Notebook on a nanobody against an ArsR/SmtB family transcription factor from Pelagibacterium

Target, a metalloregulator of the ArsR/SmtB family (possibly one domain of it): MTEIGVIGANSVVSTQDRNSVIFTAISDPHRRAIVERLARNGPMTVGELSTPFAISAPAISRHLKVLEAAGVVRRTVDRQWRVCQLELAGLRQVRSWLETVLTAND
Starting binder, a nanobody: QVQLQESGGGLVQPGGSLRLSCAASGSVFSIVLMGWYRQAPGKQRELVAAINVIDRLNYADSVKGRFTISRDNAKNTVYLQMNSLKPEDTAVYYCTALNAATALDYWGQGTQVTVSS

Predicted complex (target, then binder):
Amino acid sequence: MTEIGVIGANSVVSTQDRNSVIFTAISDPHRRAIVERLARNGPMTVGELSTPFAISAPAISRHLKVLEAAGVVRRTVDRQWRVCQLELAGLRQVRSWLETVLTAND
Amino acid sequence: QVQLQESGGGLVQPGGSLRLSCAASGSVFSIVLMGWYRQAPGKQRELVAAINVIDRLNYADSVKGRFTISRDNAKNTVYLQMNSLKPEDTAVYYCTALNAATALDYWGQGTQVTVSS
Repeated sequence: MTEIGVIGANSVVSTQDRNSVIFTAISDPHRRAIVERLARNGPMTVGELSTPFAISAPAISRHLKVLEAAGVVRRTVDRQWRVCQLELAGLRQVRSWLETVLTAND
Repeated sequence: QVQLQESGGGLVQPGGSLRLSCAASGSVFSIVLMGWYRQAPGKQRELVAAINVIDRLNYADSVKGRFTISRDNAKNTVYLQMNSLKPEDTAVYYCTALNAATALDYWGQGTQVTVSS
């Protein structure tokens, strides 16, 4: 249950609102490809993520900004390199919702 | 289509406070990030503060400890509380929103903040 605004500046983010954010963030095929590469390879620089795509580096940066804002990707510093890595909490929440739906049909 | 309406700017003395507001309307369901940029005459536009959908915050170093960004999801509105204002905070302040469905940033018209004796 969501009680927005009751506790000062903090808001209670409902599971359904978070699912909508995550589904929107991964609805784009390029954003799914970025997620898949990070899942397979672990943390990667923006340069590494950009190289195999047929789209421009500014376009990749926009997709990463969306993924980061949605909480699917986090940018960190690994030694001297800026890297992108997955944040799994949102994806696990969507998986849990999907499992509920799929199990109901068993 | 996201429309952003800023308010709360004005003239204030050094050490004073202002509270900026930005109300979002239109296709607000897909907004994943809202924030504030500012641009002083002759300078590049710079990030001031941003808040994403999981309440992760980002502040410019120059405003940390003095400015606070917050969000009211029921009103689709973000606020910038600006305390201990300095003349170097003088700028046009722009509200921004990132829409995940379009992957585009949307901008308000800007509101002037002037910090002067």

Residues were numbered sequentially along each chain as shown, not by an antibody numbering scheme. Every structure here was a computed model, and whether a change strengthened, weakened or preserved binding was likewise judged by computation, not by measurement.

The site on the target combined small apolar residues (Val21, Ala69, Ala70, Val66) with a scatter of charged ones (Arg18, Arg31, Arg62, Lys65, Glu87). In the starting model, the binder's first loop placed Val32 against the target's Ala69. In its second loop, the Asn52 side chain hydrogen-bonded to the backbone of Ala69 and also lay against that residue, Val53 sat on Val21 and Ala70, Ile54 covered Arg18, and Arg56 formed a salt bridge with Glu87. In its third loop, Leu98 rested on Lys65 and Val66, the backbone of Ala100 hydrogen-bonded to Arg31, and Asp105 paired with Lys65. This was the first working design.

Val32Phe, Leu33Glu and Asn52Thr / the target: strongly unfavorable, by prediction. Val32 and Asn52 had both met the target's Ala69, while Leu33 only grazed Lys65 and Ala69. The variant had no reliably modelled position, so its new contacts were unknown and the loss could not be assigned to any one change. The working design stayed as it was.

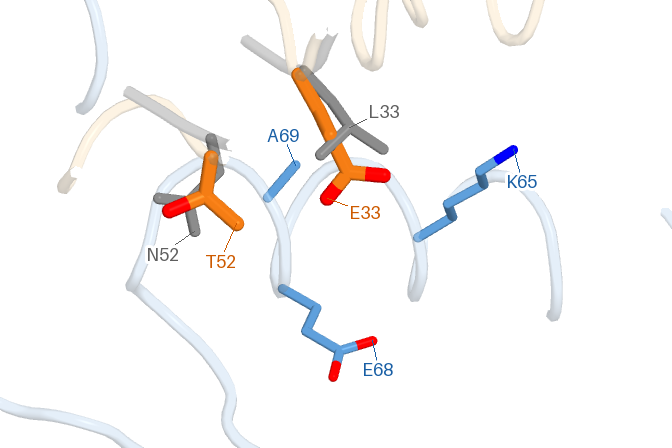
Asn52Thr and Leu33Glu near target residues Lys65, Glu68 and Ala69, with old side chains gray, new ones orange and the target's residues blue; the variant is laid onto the earlier design's pose. The close-ups each come from a single predicted structure, whose polar contacts are dashed; a bond that most other predictions lack is treated as absent in the text.

Asp55Ala, Arg56Lys and Ala103Thr in the binder, when compared with the working design, produced much looser predicted binding. Arg56 had held the target's Glu87 through a salt bridge; Asp55 and Ala103 had made only marginal contact, the latter near Arg31, Arg62 and Val66. Lysine keeps arginine's positive charge, so loss of charge at 56 could not be the explanation. The model did not settle on a binding position, and the working design was kept.

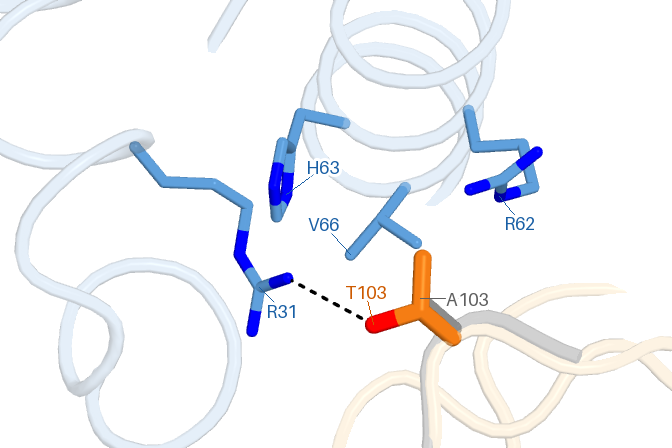
Ala103Thr near target residues Arg31, Arg62, His63 and Val66.

The next variant carried Val53Met, Ala100Phe and Asp105Tyr. It was predicted to hurt binding to the target badly. Val53 had covered Val21 and Ala70, the backbone at Ala100 had bonded to Arg31, and Asp105 had paired with Lys65. Tyrosine carries no negative charge to offer that lysine, which probably contributed, though the three changes were not separated. Again no placement could be trusted, and nothing was carried forward.

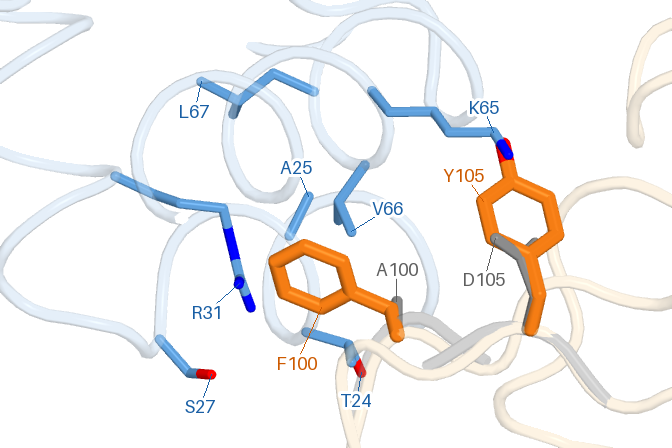
Ala100Phe and Asp105Tyr near target residues Thr24, Ala25, Ser27, Arg31, Lys65, Val66 and Leu67; the variant is laid onto the earlier design's pose.

With Val53Leu, Leu98Lys and Ala100Asp, the binder was predicted to hold the target far less firmly. Leu98 had lain across Lys65 and Val66. A lysine there would bring a positive charge toward another positive charge and give up an apolar side chain, a likely part of the problem. The effects of Val53Leu and Ala100Asp could not be told apart from it. The working design did not change.

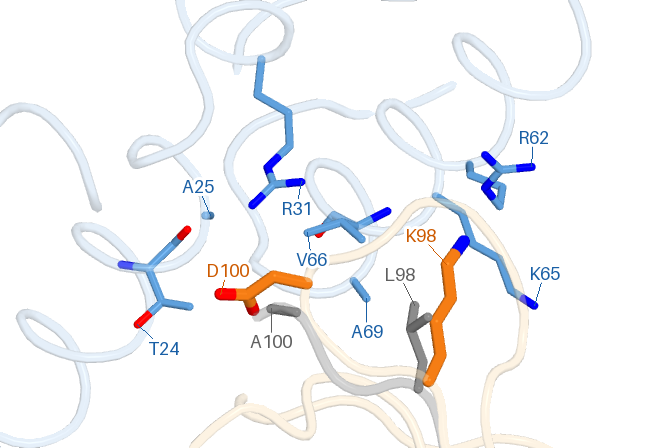
Ala100Asp and Leu98Lys near target residues Thr24, Ala25, Arg31, Arg62, Lys65, Val66 and Ala69; the variant is laid onto the earlier design's pose.

For binding to the target, Val32Met, Asn52Ile and Leu98Phe were together predicted to be highly detrimental. Methionine and phenylalanine kept positions 32 and 98 apolar, whereas isoleucine could not replace the side-chain hydrogen bond that Asn52 made to the backbone of Ala69. That loss may have mattered, but the model gave no dependable arrangement to check it against. The earlier side chains were retained.

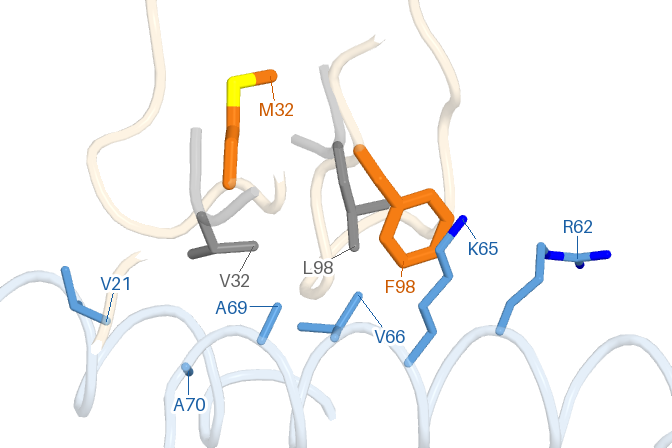
Val32Met and Leu98Phe near target residues Val21, Arg62, Lys65, Val66, Ala69 and Ala70; the variant is laid onto the earlier design's pose.

Following Ser30Thr, Val53Gln and Leu98Phe, this binder was predicted to bind the target much more weakly. Ser30 had made only light contact with Thr24, but Val53 faced the apolar side chains of Val21 and Ala70. Glutamine is polar and longer, so it was probably a poor match there. Leu98Phe was also present, so the blame remained shared. The working design stood.

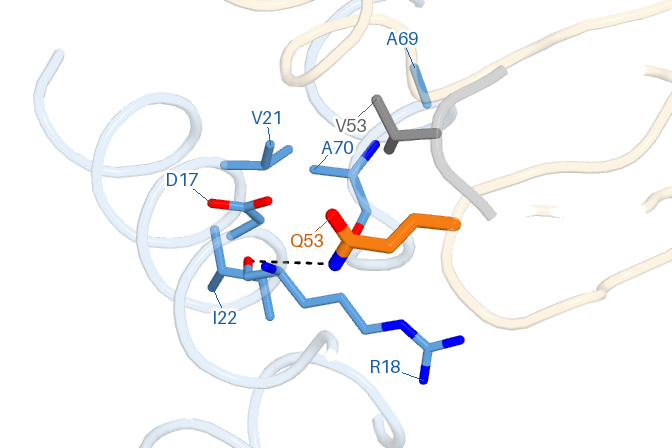
Val53Gln near target residues Asp17, Arg18, Val21, Ile22, Ala69 and Ala70.

Leu33Ile, Val53Thr and Asp105Leu / the target: strongly unfavorable in the prediction. Leu33 had little contact to lose. Val53 had its apolar contacts with Val21 and Ala70, and Asp105 its salt bridge to Lys65, which leucine cannot form. The missing charge was a plausible cause, but not an isolated one, and no confident new contacts were available. None of these changes was kept.

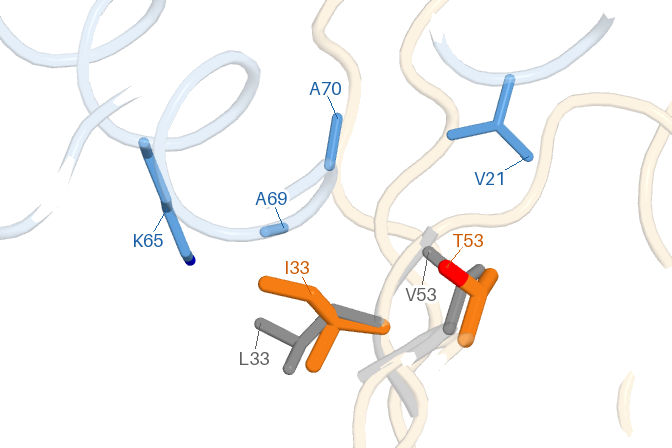
Val53Thr and Leu33Ile near target residues Val21, Lys65, Ala69 and Ala70; the variant is laid onto the earlier design's pose.

Ile54Gln, Ala100Val and Ala103Glu in the binder, when compared with the working design, produced looser predicted binding, a plain loss rather than a large one. Here the model did show a shifted pose. Gln54 left Arg18 for Gly71, Val100 touched Thr24 and Ala25 in place of the backbone bond to Arg31, and Glu103 gained a salt bridge with Arg31 plus a backbone hydrogen bond to Arg62. Val53 came away from Val21. The added contacts did not account for the weaker result. The working design was unchanged.

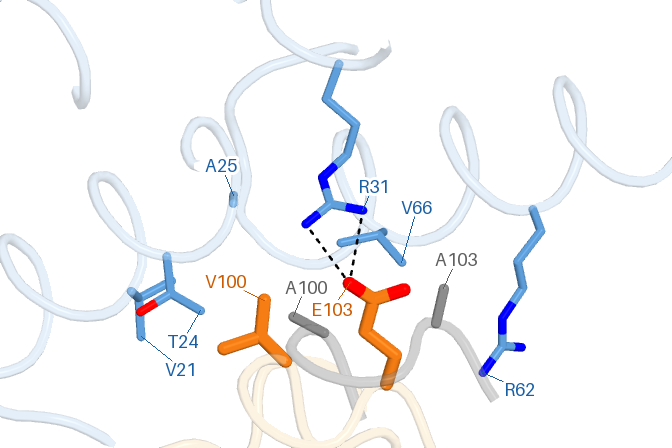
Ala100Val and Ala103Glu near target residues Val21, Thr24, Ala25, Arg31, Arg62 and Val66.

Let's talk about Ser30Tyr, Val32Phe and Ala103Thr. Together they were predicted to help binding to the target. Tyr30 now lay against Thr24, Phe32 reached Val21, Thr24 and Ala70 where Val32 had met Ala69, and Thr103 hydrogen-bonded to Arg62 while touching Val66. The pose shifted; Ala100 lost its backbone bond to Arg31 and settled on Val66. The larger aromatic side chains probably suited this mostly apolar patch, though no single change could take the credit. All three were carried into the new working design.

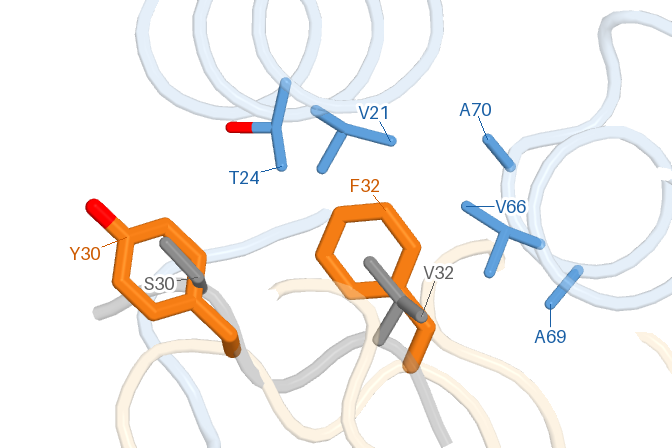
Val32Phe and Ser30Tyr near target residues Val21, Thr24, Val66, Ala69 and Ala70.

With Phe29Gly, Asn99Asp and Thr103Ala, the binder was predicted to hold the target about as firmly as before. Phe29 had only brushed Gly8 and Ser11, and residue 99 had no steady contact in either version. Ala103 gave up the hydrogen bond to Arg62 and kept only light contact around it. That bond therefore seemed to add little in this setting, unless another change offset its loss. The working design kept Phe29, Asn99 and Thr103.

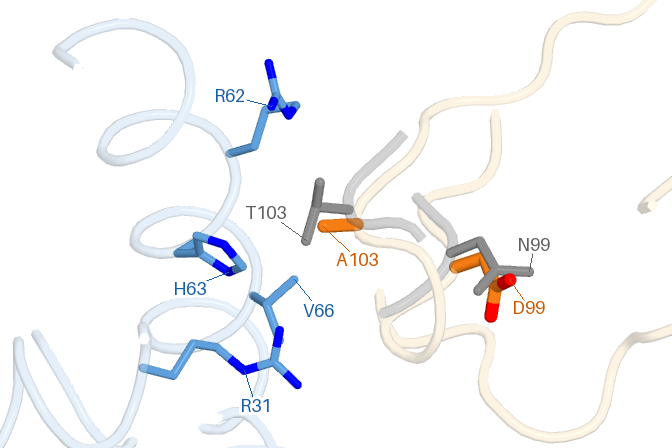
Thr103Ala and Asn99Asp near target residues Arg31, Arg62, His63 and Val66.

For binding to the target, Tyr30Arg, Asn52Asp and Asp55Ala were together predicted to be severely detrimental. Tyr30 had been in contact with Thr24, and Asn52 had bonded to the backbone of Ala69; Asp55 had no steady partner. Arginine replaced an aromatic ring with a charged chain, a likely poorer match for Thr24. No trustworthy pose emerged to test that, and the working design was retained.

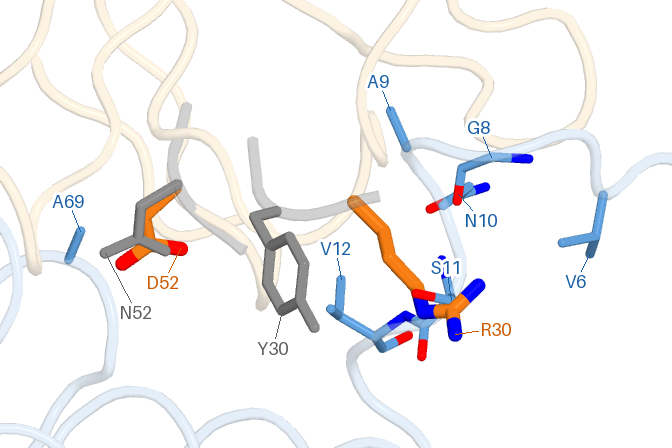
Asn52Asp and Tyr30Arg near target residues Val6, Gly8, Ala9, Asn10, Ser11, Val12 and Ala69; the variant is laid onto the earlier design's pose.

Following Val28Ile, Asn52Trp and Asp55Trp, this binder was predicted to bind the target far more weakly. The new side chains did find partners: Ile28 met Val13, Trp52 met Glu68 and Ala69, and Trp55 met Glu3 and Ile7. Meanwhile Ile54 left Arg18 for Gly71, Leu98 lost Val66, and Arg56 lost its salt bridge with Glu87. The bulk of two tryptophans probably disturbed established contacts in exchange for new ones. The working design held.

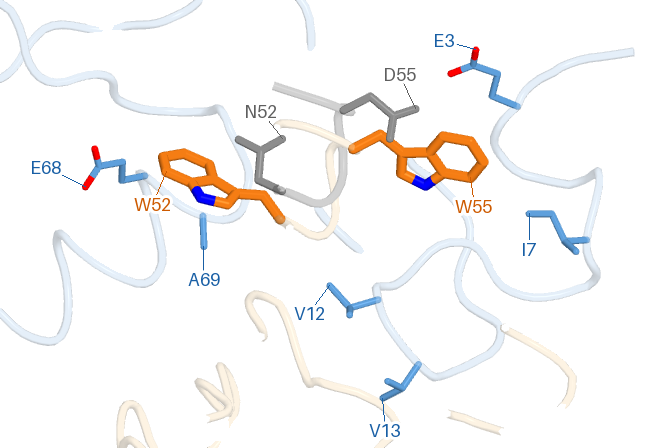
Asn52Trp and Asp55Trp near target residues Glu3, Ile7, Val12, Val13, Glu68 and Ala69.

Tyr30Leu, Val53Ala and Asp105Ala / the target: strongly unfavorable, as modelled. Tyr30 had rested on Thr24, Val53 on Val21, and Asp105 had paired with Lys65. Alanine at 105 has no charge for that lysine, and alanine at 53 offers less apolar surface, so either could have contributed. The pose was too uncertain to say more, and the changes were dropped.

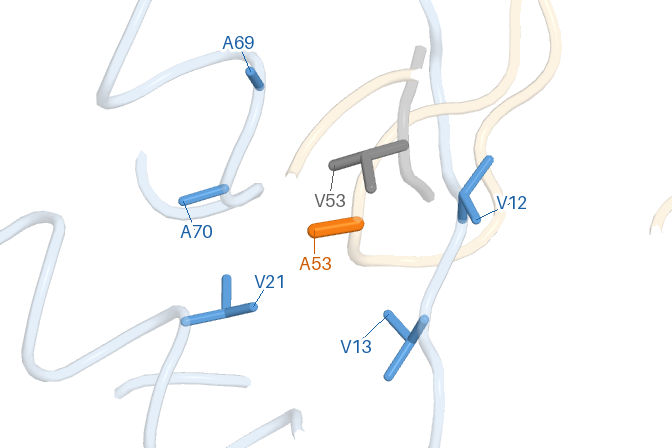
Val53Ala near target residues Val12, Val13, Val21, Ala69 and Ala70.

Phe29Met, Ile31Phe and Phe32Trp in the binder, when compared with the working design, produced much looser predicted binding. Phe32 had been in contact with Val21, Thr24 and Ala70; Phe29 had little contact and Ile31 none that was steady. Tryptophan is aromatic too, but larger, and may have been too bulky for the space. Without a dependable pose this remained a guess. Phe32 stayed.

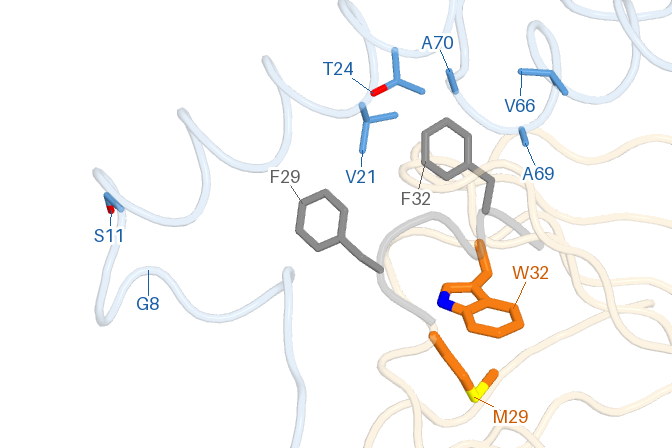
Phe32Trp and Phe29Met near target residues Gly8, Ser11, Val21, Thr24, Val66, Ala69 and Ala70.

Next came Phe32Ile, Asn52Phe and Ile54Glu. They were predicted to hurt binding to the target badly. Ile32 still touched Val21, Val66 and Ala69, and Phe52 still lay on Ala69, but Glu54 had no steady contact where Ile54 had covered Arg18. The pose moved, and the salt bridge from Arg56 to Glu87 disappeared, as did Ala100's contact with Val66. Losing that charge pairing probably contributed. The working design was not altered.

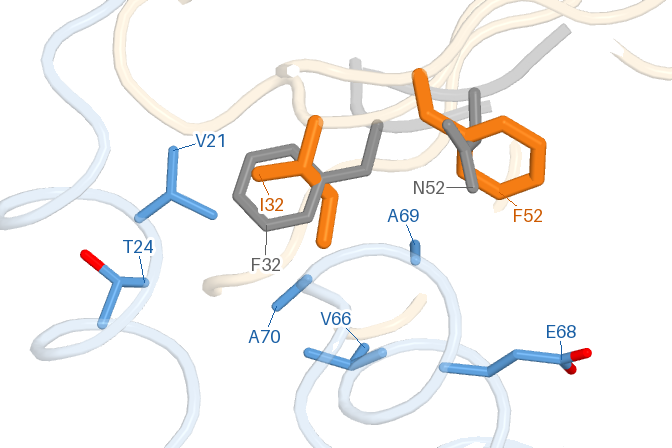
Phe32Ile and Asn52Phe near target residues Val21, Thr24, Val66, Glu68, Ala69 and Ala70.

With Phe29Val, Phe32Tyr and Asp105Lys, the binder was predicted to hold the target far less firmly. Tyrosine kept the ring at 32 but added a polar hydroxyl. At 105, the change set a positive charge toward the target's Lys65 in place of a negative one, so repulsion was a likely factor. No reliable pose separated the contributions, and the working design went forward unchanged.

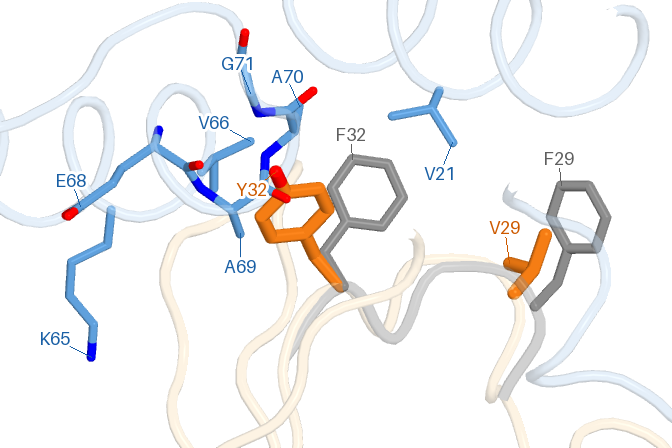
Phe32Tyr and Phe29Val near target residues Val21, Lys65, Val66, Glu68, Ala69, Ala70 and Gly71; the variant is laid onto the earlier design's pose.

For binding to the target, Val28Thr, Asn52His and Val53Ala were together predicted to be detrimental, plainly but not drastically. His52 met Glu68 and Ala69 without the former hydrogen bond to Ala69's backbone, and Ala53 made only faint contact around Val21. Ile54 also lost Arg18 as the pose shifted, while Phe29 gained Gln16 and Leu33 gained Ala69. The smaller side chain at 53 probably gave up useful apolar contact. The working design remained.

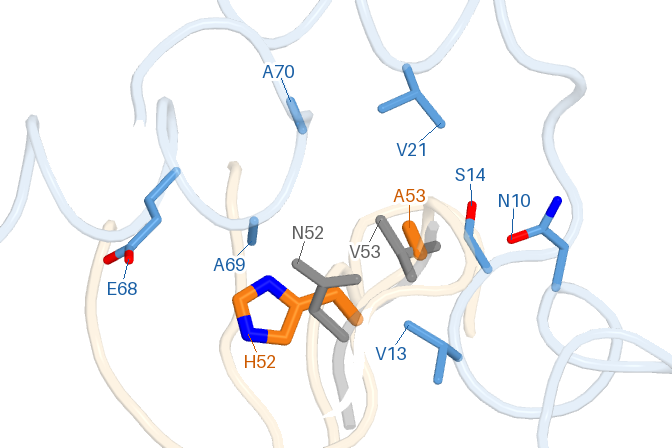
Val53Ala and Asn52His near target residues Asn10, Val13, Ser14, Val21, Glu68, Ala69 and Ala70.

Following Tyr30Thr, Arg56Lys and Leu98Lys, this binder was predicted to bind the target much more weakly. Tyr30 had met Thr24, Arg56 had paired with Glu87, and Leu98 had covered Lys65 and Val66. Lysine at 98 again put like charges near each other, a probable cost, though the other two changes could have added to it. The pose was unresolved, and all three original residues were kept.

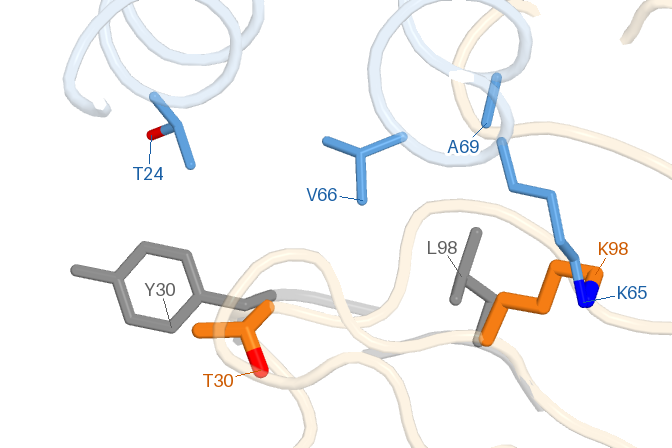
Leu98Lys and Tyr30Thr near target residues Thr24, Lys65, Val66 and Ala69; the variant is laid onto the earlier design's pose.

Leu33Glu, Met34Val and Asn52Thr / the target: favorable, by prediction. Thr52 gave up the side-chain hydrogen bond to Ala69's backbone but still lay against that residue. Glu33 made slight contact with Lys65 and Ala69, and residue 34 had no steady contact before or after. The pose shifted, bringing Phe29 onto Ser20 and Leu104 onto Arg62. Those added contacts may have helped, but the changes were not separated. All three were adopted.

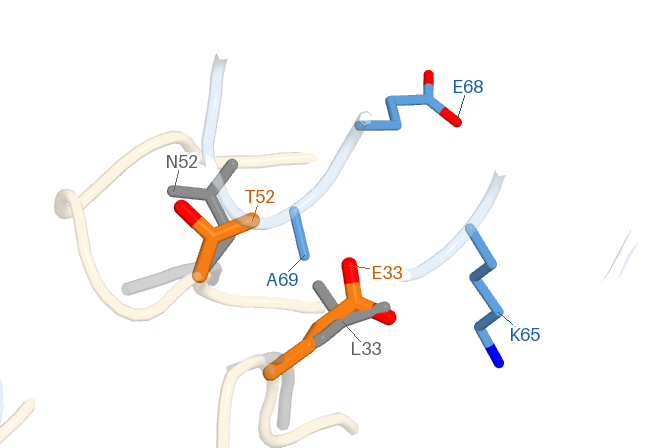
Asn52Thr and Leu33Glu near target residues Lys65, Glu68 and Ala69.

This last variant was the best design overall, with predicted binding far stronger than the starting binder's. It carried Ser30Tyr, Val32Phe, Leu33Glu, Met34Val, Asn52Thr and Ala103Thr. Its modelled interface was only moderately certain.

Best design: QVQLQESGGGLVQPGGSLRLSCAASGSVFYIFEVGWYRQAPGKQRELVAAITVIDRLNYADSVKGRFTISRDNAKNTVYLQMNSLKPEDTAVYYCTALNAATTLDYWGQGTQVTVSS

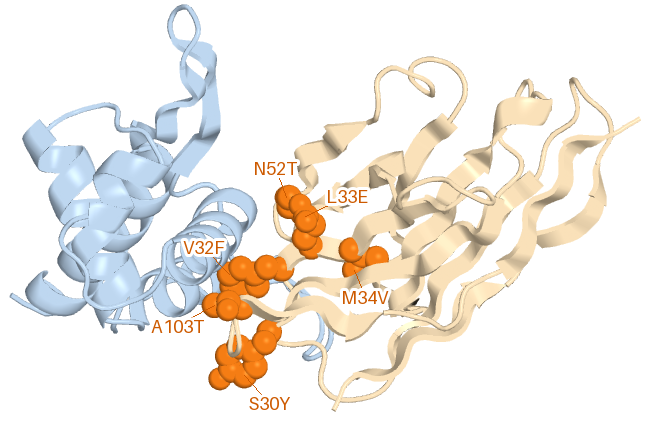
The whole final complex, with the target pale blue, the binder pale orange and the side chains that differ from the start shown as orange spheres.

For this target, the predictions favored an apolar center framed by charge pairs. In the first loop, they favored aromatic residues at 30 and 32: Tyr30 against Thr24, and Phe32 among Val21, Thr24, Val66 and Ala70. Isoleucine, tyrosine and tryptophan at 32 all appeared in losing variants. Phe32 was not sufficient alone, since Val32Phe, Leu33Glu and Asn52Thr failed together in the starting binder, yet each was later adopted in other company.

In the second loop, the predictions favored keeping Val53 on Val21, Ile54 on Arg18 and Arg56 paired with Glu87. Every replacement tried at these positions came in a losing variant, including lysine at 56, so positive charge alone may not be enough there. Position 52 tolerated threonine in the final setting, while larger or charged replacements fared poorly in combination.

In the third loop, they favored an apolar Leu98 over Lys65 and Val66, a small Ala100 near Val66, and a negative Asp105 facing Lys65. Lysine at 98 or 105 is best avoided, since it sets like charges together. Thr103 can bond to Arg62, but its replacement by alanine was roughly neutral, so it looks optional. Because changes were always made in groups, these remain leanings for each position, not proven rules.